Designing a minibinder against a DUF2591 protein

The target is a DUF2591 domain-containing protein from Chelatococcus reniformis.

Target sequence: MTSDPQALRATVEASRGPLDDETLGRVICAIMGVEFSRAPAWGSDKQIAVYGQHDSTPVWHGPRHLAPDVSIDAAVGLVERGRPGWRWVVDSDGMAALWSTDETGYAAGEEPCTSPALALIAALLRAKEAEHDA

Starting binder, 72 residues: MSLEISIEYDPEKEVAVVKIKREEPPGDYTIEVSKDLGKASREVIKELVEATGDVDLAKYLLFEGSKEARKQ

A model of the two together, with the target as the first chain:
């Protein structure tokens, strides 16, 4: 892995707004379990595409203002893709948690985030950290 | 099944104290939840599952307890 999920989560939890494009790309790739390659952005309405290594199809693409670090809907989409079948909760205080329906799967961010979208991302990264510790 | 649940912060221990009173089967539970969800959370989840009979409620109470512990 070229990106450490614990370091990425610390960056996300410290962010005061949307992530920069490279950090967003690294975050999406870490959550999806692929090695980050690039996150090109283009156009006056700013489209972005996030690619993993050796892939010609992006792991995520769309308008930058609808990306998972801004849009709760997009962040929930990452939860559904990265942790299929898991439950999630997010509050307006910037905390989120995810869990499986058995006793073993649980992940939550450790610090409040500036938005619910970032909070869901932090919880997803915490879940990835737990995989590395297992 | 009827559950009475309260969550209160204990400043000396720096934990949230989750109290659960269950009528069927009868039981009184007091479970401490720290702000650090990465430590001892499996054991706390098991206690909350025993007290509530519900894995989802147990994990929700863990989330709410950790938020209460963090308010300080």
């Amino acid at each position: 892995m070229t990106s450490d999920p614990q370091a990425l989560r610390a960056t996300v939890e410290a962010s005061r707004g949307p992530l920069d494009d490279e950090t967003l790309g690294r975050v999406i790739c870490a959550i999806m379990g692929v090695e980050f390659s690039r996150a090109p952005a283009w156009g006056s309405d700013k489209q972005i595409a996030v690619y993993g290594q050796h892939d010609s199809t992006p792991v995520w693409h769309g308008p930058r203002h609808l990306a998972p670090d801004v849009s709760i809907d997009a962040a929930v989409g990452l939860v559904e893709r990265g942790r299929p079948g898991w439950r999630w909760v997010v509050d307006s205080d910037g905390m989120a948690a995810l869990w499986s329906t058995d006793e073993t799967g649980y992940a939550a961010g450790e610090e409040p985030c500036t938005s619910p979208a970032l909070a869901l991302i932090a919880a997803l990264l915490r879940a990835k950290e737990a995989e590395h510790d297992a | 099944m009827s559950l009475e649940i309260s969550i209160e912060y204990d400043p000396e221990k720096e934990v949230a104290v989750v109290k659960i009173k269950r009528e069927e089967p009868p039981g009184d539970y007091t479970i401490e939840v720290s702000k650090d969800l990465g430590k001892a959370s499996r054991e706390v989840i098991k206690e909350l599952v025993e007290a509530t009979g519900d894995v989802d409620l147990a994990k929700y109470l863990l989330f709410e307890g950790s938020k209460e512990a963090r308010k300080q």

All structures here are computer models, and all effects on binding are predicted from them, not measured.

The first mutant combines R42P in the binder's helix 1 with K59G in helix 2. The starting design has no reliable pose, so neither old residue has known contacts. The mutant is predicted to bind far better and becomes the template for further changes. P42 rests on target T104, and G59 grazes target W99 and Y106. Removing the long lysine may let helix 2 approach these rings, though either change could be responsible.

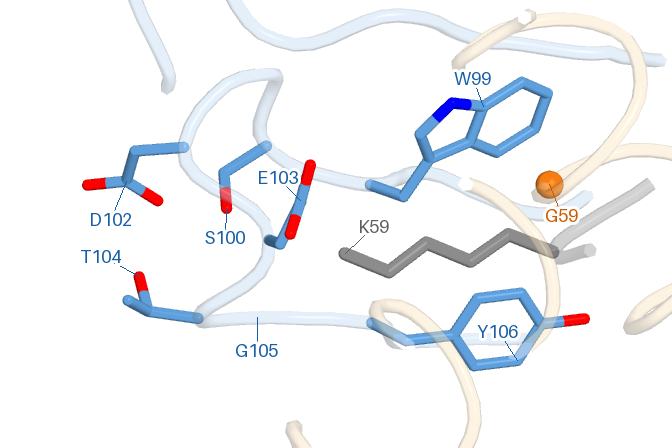
K59G beside target W99 and Y106, with the old side chain in gray, the new in orange and target residues in blue. The close-ups each come from a single predicted structure, whose polar contacts are dashed; the description keeps to bonds found in a majority of the models.

The next mutant carries L37I, V55A, D56K and F63I. In the template, loop residue L37 brushes target Y106. On helix 2, V55 touches target T101 and hydrogen-bonds to W99 through its backbone, while D56 forms a salt bridge with R87. F63 covers target V89, D91, M95, A96 and A97, with a backbone hydrogen bond to Y106. Predicted affinity falls. Although I37 gains contacts and A55 reaches R87, the salt bridge is gone, and I63 loses A97 and the Y106 bond. Charge reversal and reduced packing probably both contribute.

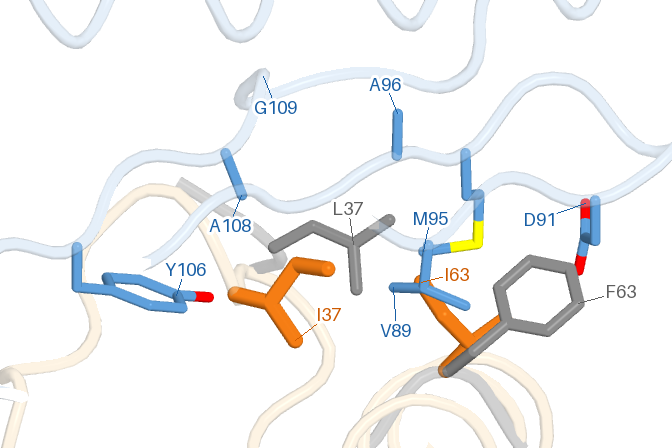
F63I and L37I near target V89, M95, Y106 and A108.

A40S, I45G, K46E and V55Q come next. On helix 1, A40 makes no lasting contact, I45 lies against target W99 and E103, and K46 also meets E103; V55 sits by T101. The modelled interface deteriorates sharply, leaving no reliable pose. Plausibly, glycine removes useful packing and glutamate repels E103.

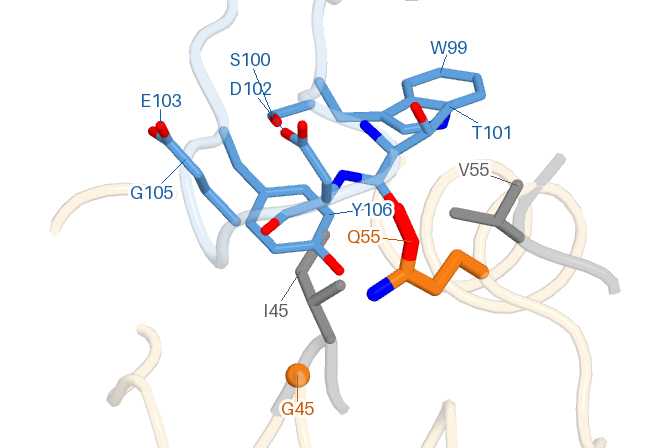
V55Q and I45G near target W99, T101 and E103.

Another mutant combines L37F, G38W, G59L and F63Y. L37, G38 and G59 lightly touch target Y106, R126 and the W99/Y106 pair, respectively, and F63 covers the patch around V89. The changes are predicted to diminish binding greatly, and the model cannot place the binder with confidence. Every new side chain is larger, so crowding is a likely cause.

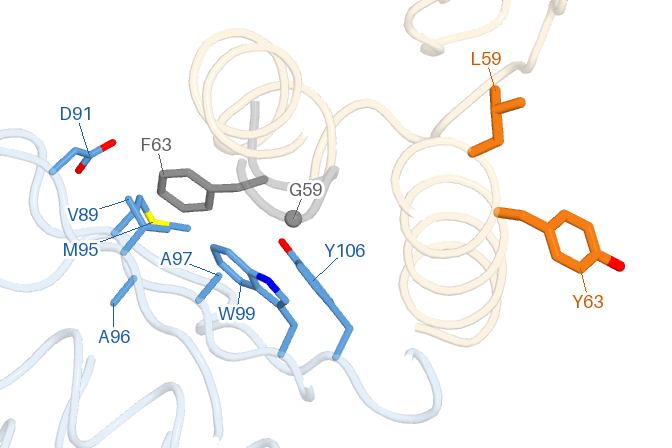
F63Y and G59L near target V89, M95, W99 and Y106.

V49K and F63V alter a helix 1 contact with target E103 and the ring over the V89 patch. This mutant is predicted to bind much worse and has no dependable pose. Valine may be too short to cover the patch, although the lysine could share the blame.

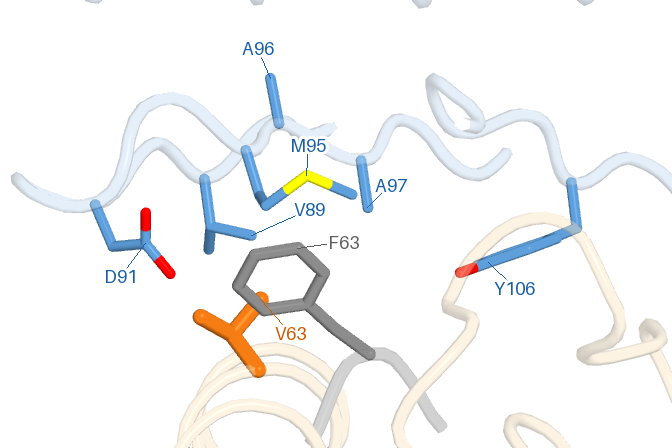
F63V against target V89, M95 and A97.

In L37Y, P42H, Y60I and F63S, the old residues touch target Y106 lightly, T104, W99 lightly and the V89 patch, respectively. Predicted affinity drops steeply, and no clear pose remains. Small, polar serine probably leaves the patch uncovered, but the effects cannot be separated.

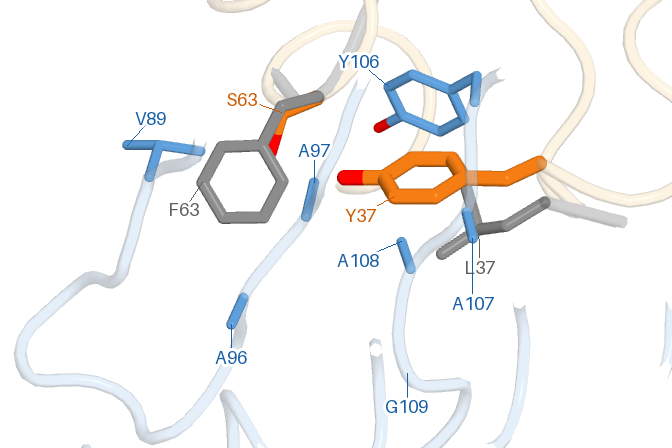
L37Y and F63S near target V89, A97 and Y106.

F63K is then paired with R70N. F63 lies on the V89 patch, while R70, farther along helix 2, touches target E110 and hydrogen-bonds to its backbone. The modelled interface deteriorates severely, again without a settled pose. Lysine would bring charge onto a largely nonpolar surface, and asparagine may not reach E110.

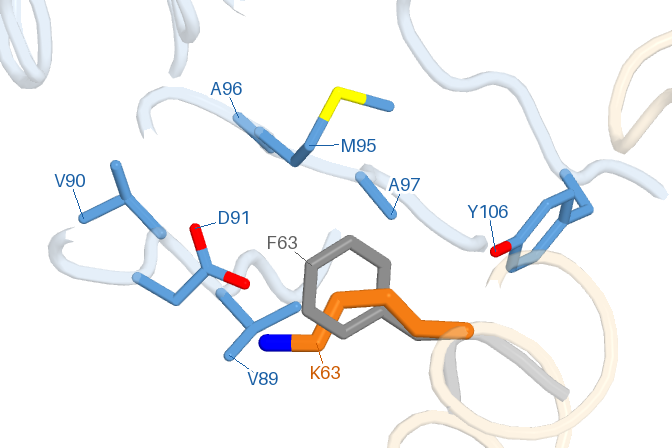
F63K near target V89, D91 and M95.

The single change I45Y replaces the isoleucine lying against target W99 and E103. It is predicted to boost binding, and the mutant becomes the template. Y45 keeps both contacts, extends to G105 and Y106, and hydrogen-bonds to the backbone of S100. Binder D56 also gains a hydrogen bond to W99, although P42 and K46 loosen their contacts. Tyrosine seems to suit this site by offering a broad ring with a polar tip.

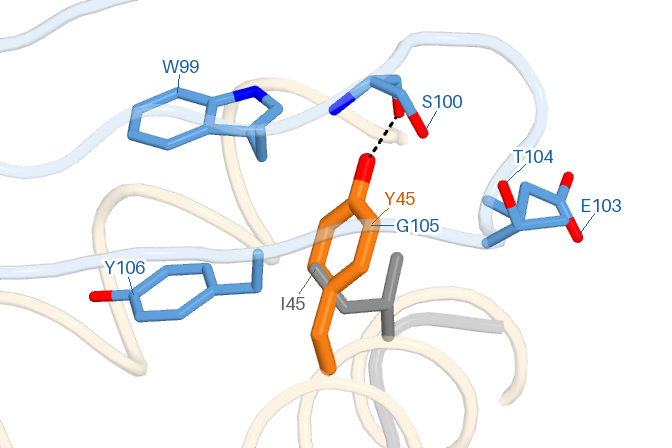
I45Y among target W99, S100, E103 and Y106.

K46I replaces a lysine that now only skims target E103. Predicted affinity falls. Isoleucine skims it too, but elsewhere contacts shift, and the bond from binder D56 to target W99 is lost. A positive charge near E103 may help even without close contact.

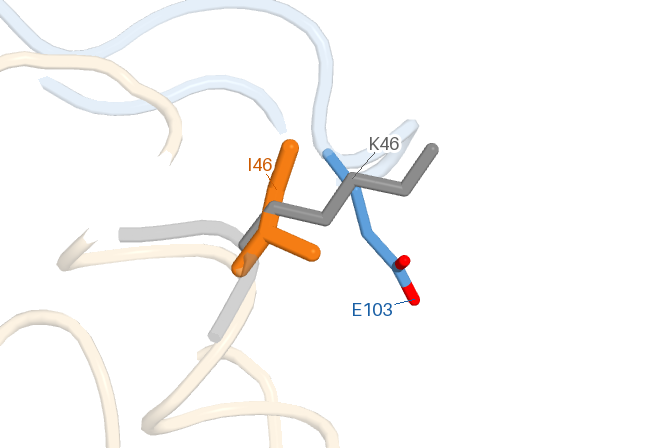
K46I beside target E103.

D56N removes the charge from the aspartate that pairs with target R87 and hydrogen-bonds to W99. The mutant is predicted to bind worse. N56 manages a hydrogen bond to R87, but the salt bridge and W99 bond disappear. Since the two side chains have similar shapes, the negative charge appears to matter.

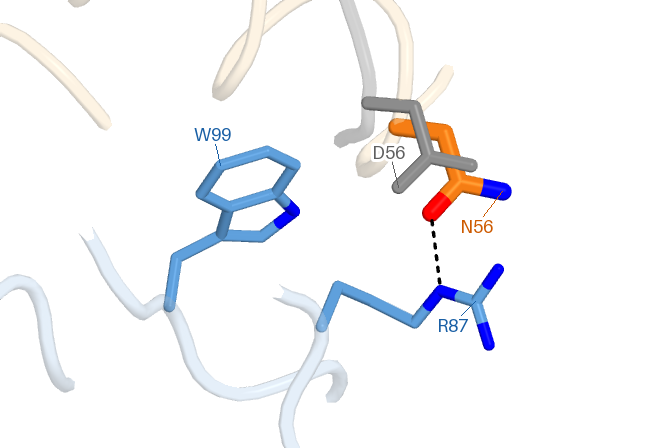
D56N beside target R87 and W99.

Y45F removes the hydroxyl from the tyrosine that bonds to the backbone of target S100. The modelled interface deteriorates. The ring still meets W99, E103 and Y106, but loses the S100 bond and the G105 contact. This suggests that the hydroxyl supplies part of tyrosine's advantage.

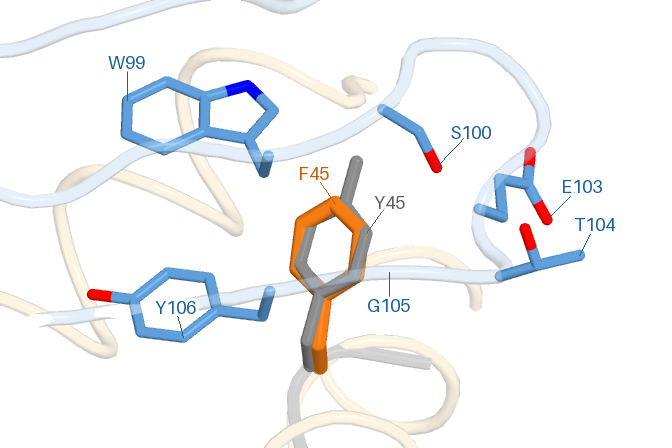
Y45F near target W99, S100 and G105.

The next mutant carries K39R, V49I, L62V and K67Q. Loop residue K39 touches target D133, and V49 touches E103. On helix 2, L62 leans on target Y106 and K67 forms a salt bridge with D91. Predicted binding is far weaker. I49 and V62 keep their partners, but R39 loses steady contact, and Q67 trades the salt bridge for a hydrogen bond and contact with M95. The lost charge pair may contribute, as may the loss of binder D56's bond to W99.

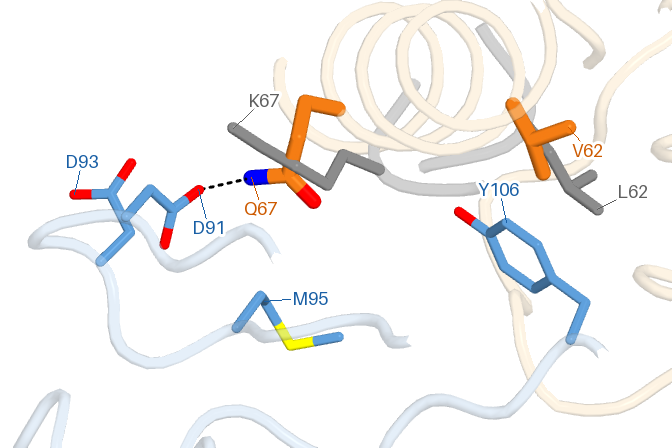
K67Q and L62V near target D91, M95 and Y106.

L62W and K67R enlarge the residues facing target Y106 and D91. Predicted affinity falls sharply. W62 still touches Y106, but binder S41 and F63 lose their contacts with it, and R67 pairs with D93 instead of D91. The bulky tryptophan may disturb the fit around Y106, though the arginine could also be at fault.

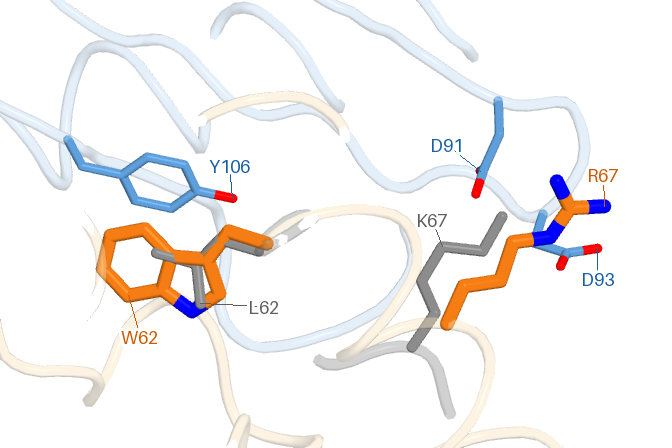
K67R and L62W near target D91, D93 and Y106.

M1S, E24N, K46R and L62F alter two loop residues without steady target contacts, the lysine near E103 and the leucine on Y106. Predicted binding is essentially unchanged, so the template stays. R46 touches E103 and hydrogen-bonds to its backbone, and F62 remains on Y106. Losses elsewhere, including binder K39's contact with target D133, may offset the gains.

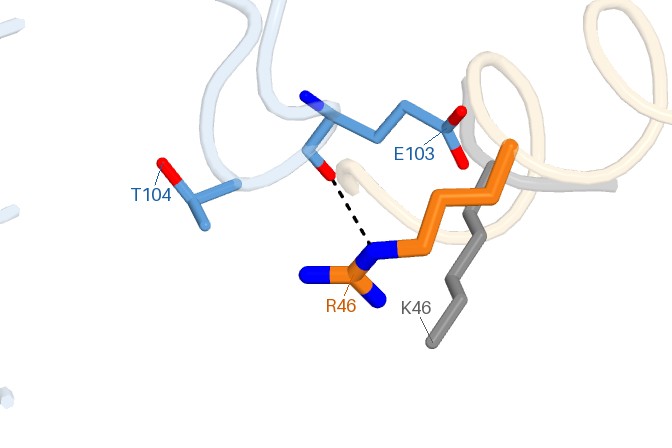
K46R beside target E103 and T104.

Next are D28N, D36K, S41A and Y60I. Neither D28, on a strand, nor D36, in a loop, holds a target contact; S41 on helix 1 touches Y106, and Y60 grazes W99. The modelled interface improves, making this the template. K36 forms a salt bridge with target E111, A41 stays on Y106, I60 packs against W99, and N28 makes no lasting contact. Charge complementarity and closer packing are plausible reasons. Y60I also appeared in a mutant that lost its pose, a reminder that a group's outcome does not judge each member.

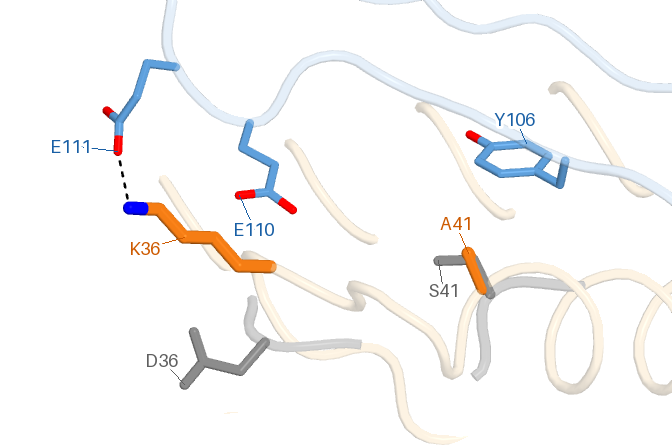
S41A and D36K near target Y106, E110 and E111.

A41Q and F63Q put glutamines in place of the residues on target Y106 and the V89 patch. They are predicted to diminish binding. Q41 adds a hydrogen bond to the backbone of A108, and Q63 bonds to D91 and the backbone of M95, but packs only against V89. Binder I60 and K67 also lose their contacts with W99 and D91, with K67 turning to D93. The new hydrogen bonds apparently cannot replace the ring's broad coverage.

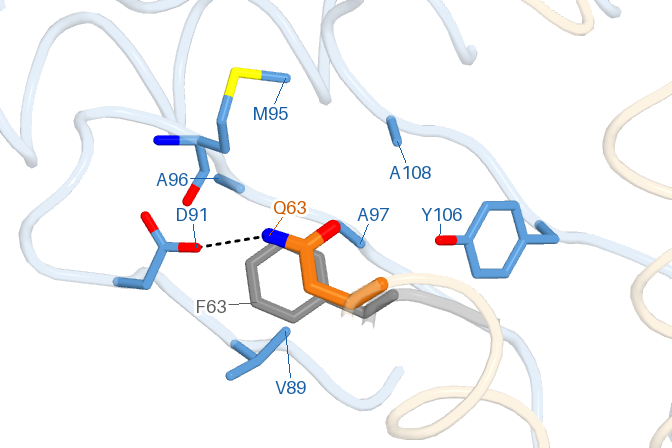
F63Q near target V89, D91 and M95.

K35A shortens a loop lysine with no steady target contact. Predicted affinity holds about level, and the change is not kept. A35 likewise touches nothing consistently, and neighboring K36 gains a contact with target E110. Position 35 probably contributes little.

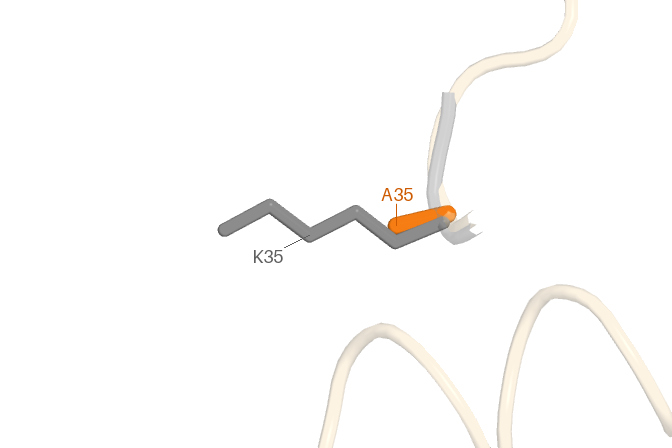
K35A, with no target residue close enough to be drawn.

The best design carries D28N, D36K, S41A, R42P, I45Y, K59G and Y60I. It has a confidently modelled interface and is predicted to bind far better than the start.

Final binder: MSLEISIEYDPEKEVAVVKIKREEPPGNYTIEVSKKLGKAAPEVYKELVEATGDVDLAGILLFEGSKEARKQ

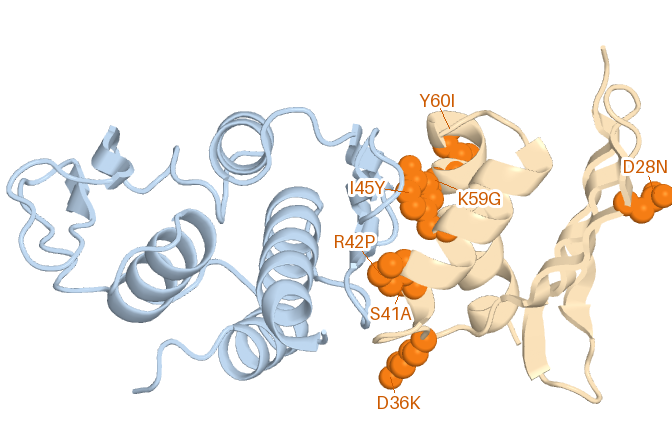
The final complex, with the target pale blue, the binder pale orange and changed side chains as orange spheres.

The predictions favor a binder that packs closely around target W99 and Y106 and covers the patch formed by V89, M95, A96 and A97. Binder F63 provides that cover, and every mutant replacing it fares worse, although none changes it alone. Single changes give the clearest support for tyrosine at 45, bonded to the S100 backbone, aspartate at 56, paired with R87, and lysine over isoleucine at 46, near E103.

On less direct evidence, the models favor small residues at binder positions 41 and 59, proline at 42, and nonpolar side chains at 49, 55, 60 and 62. Lysines at 36 and 67 complement target E111 and D91, while K39 and R70 contact D133 and M95. The predictions argue against replacing the ring at 63, adding bulk at 59, dropping the hydroxyl at 45 or removing the negative charge at 56.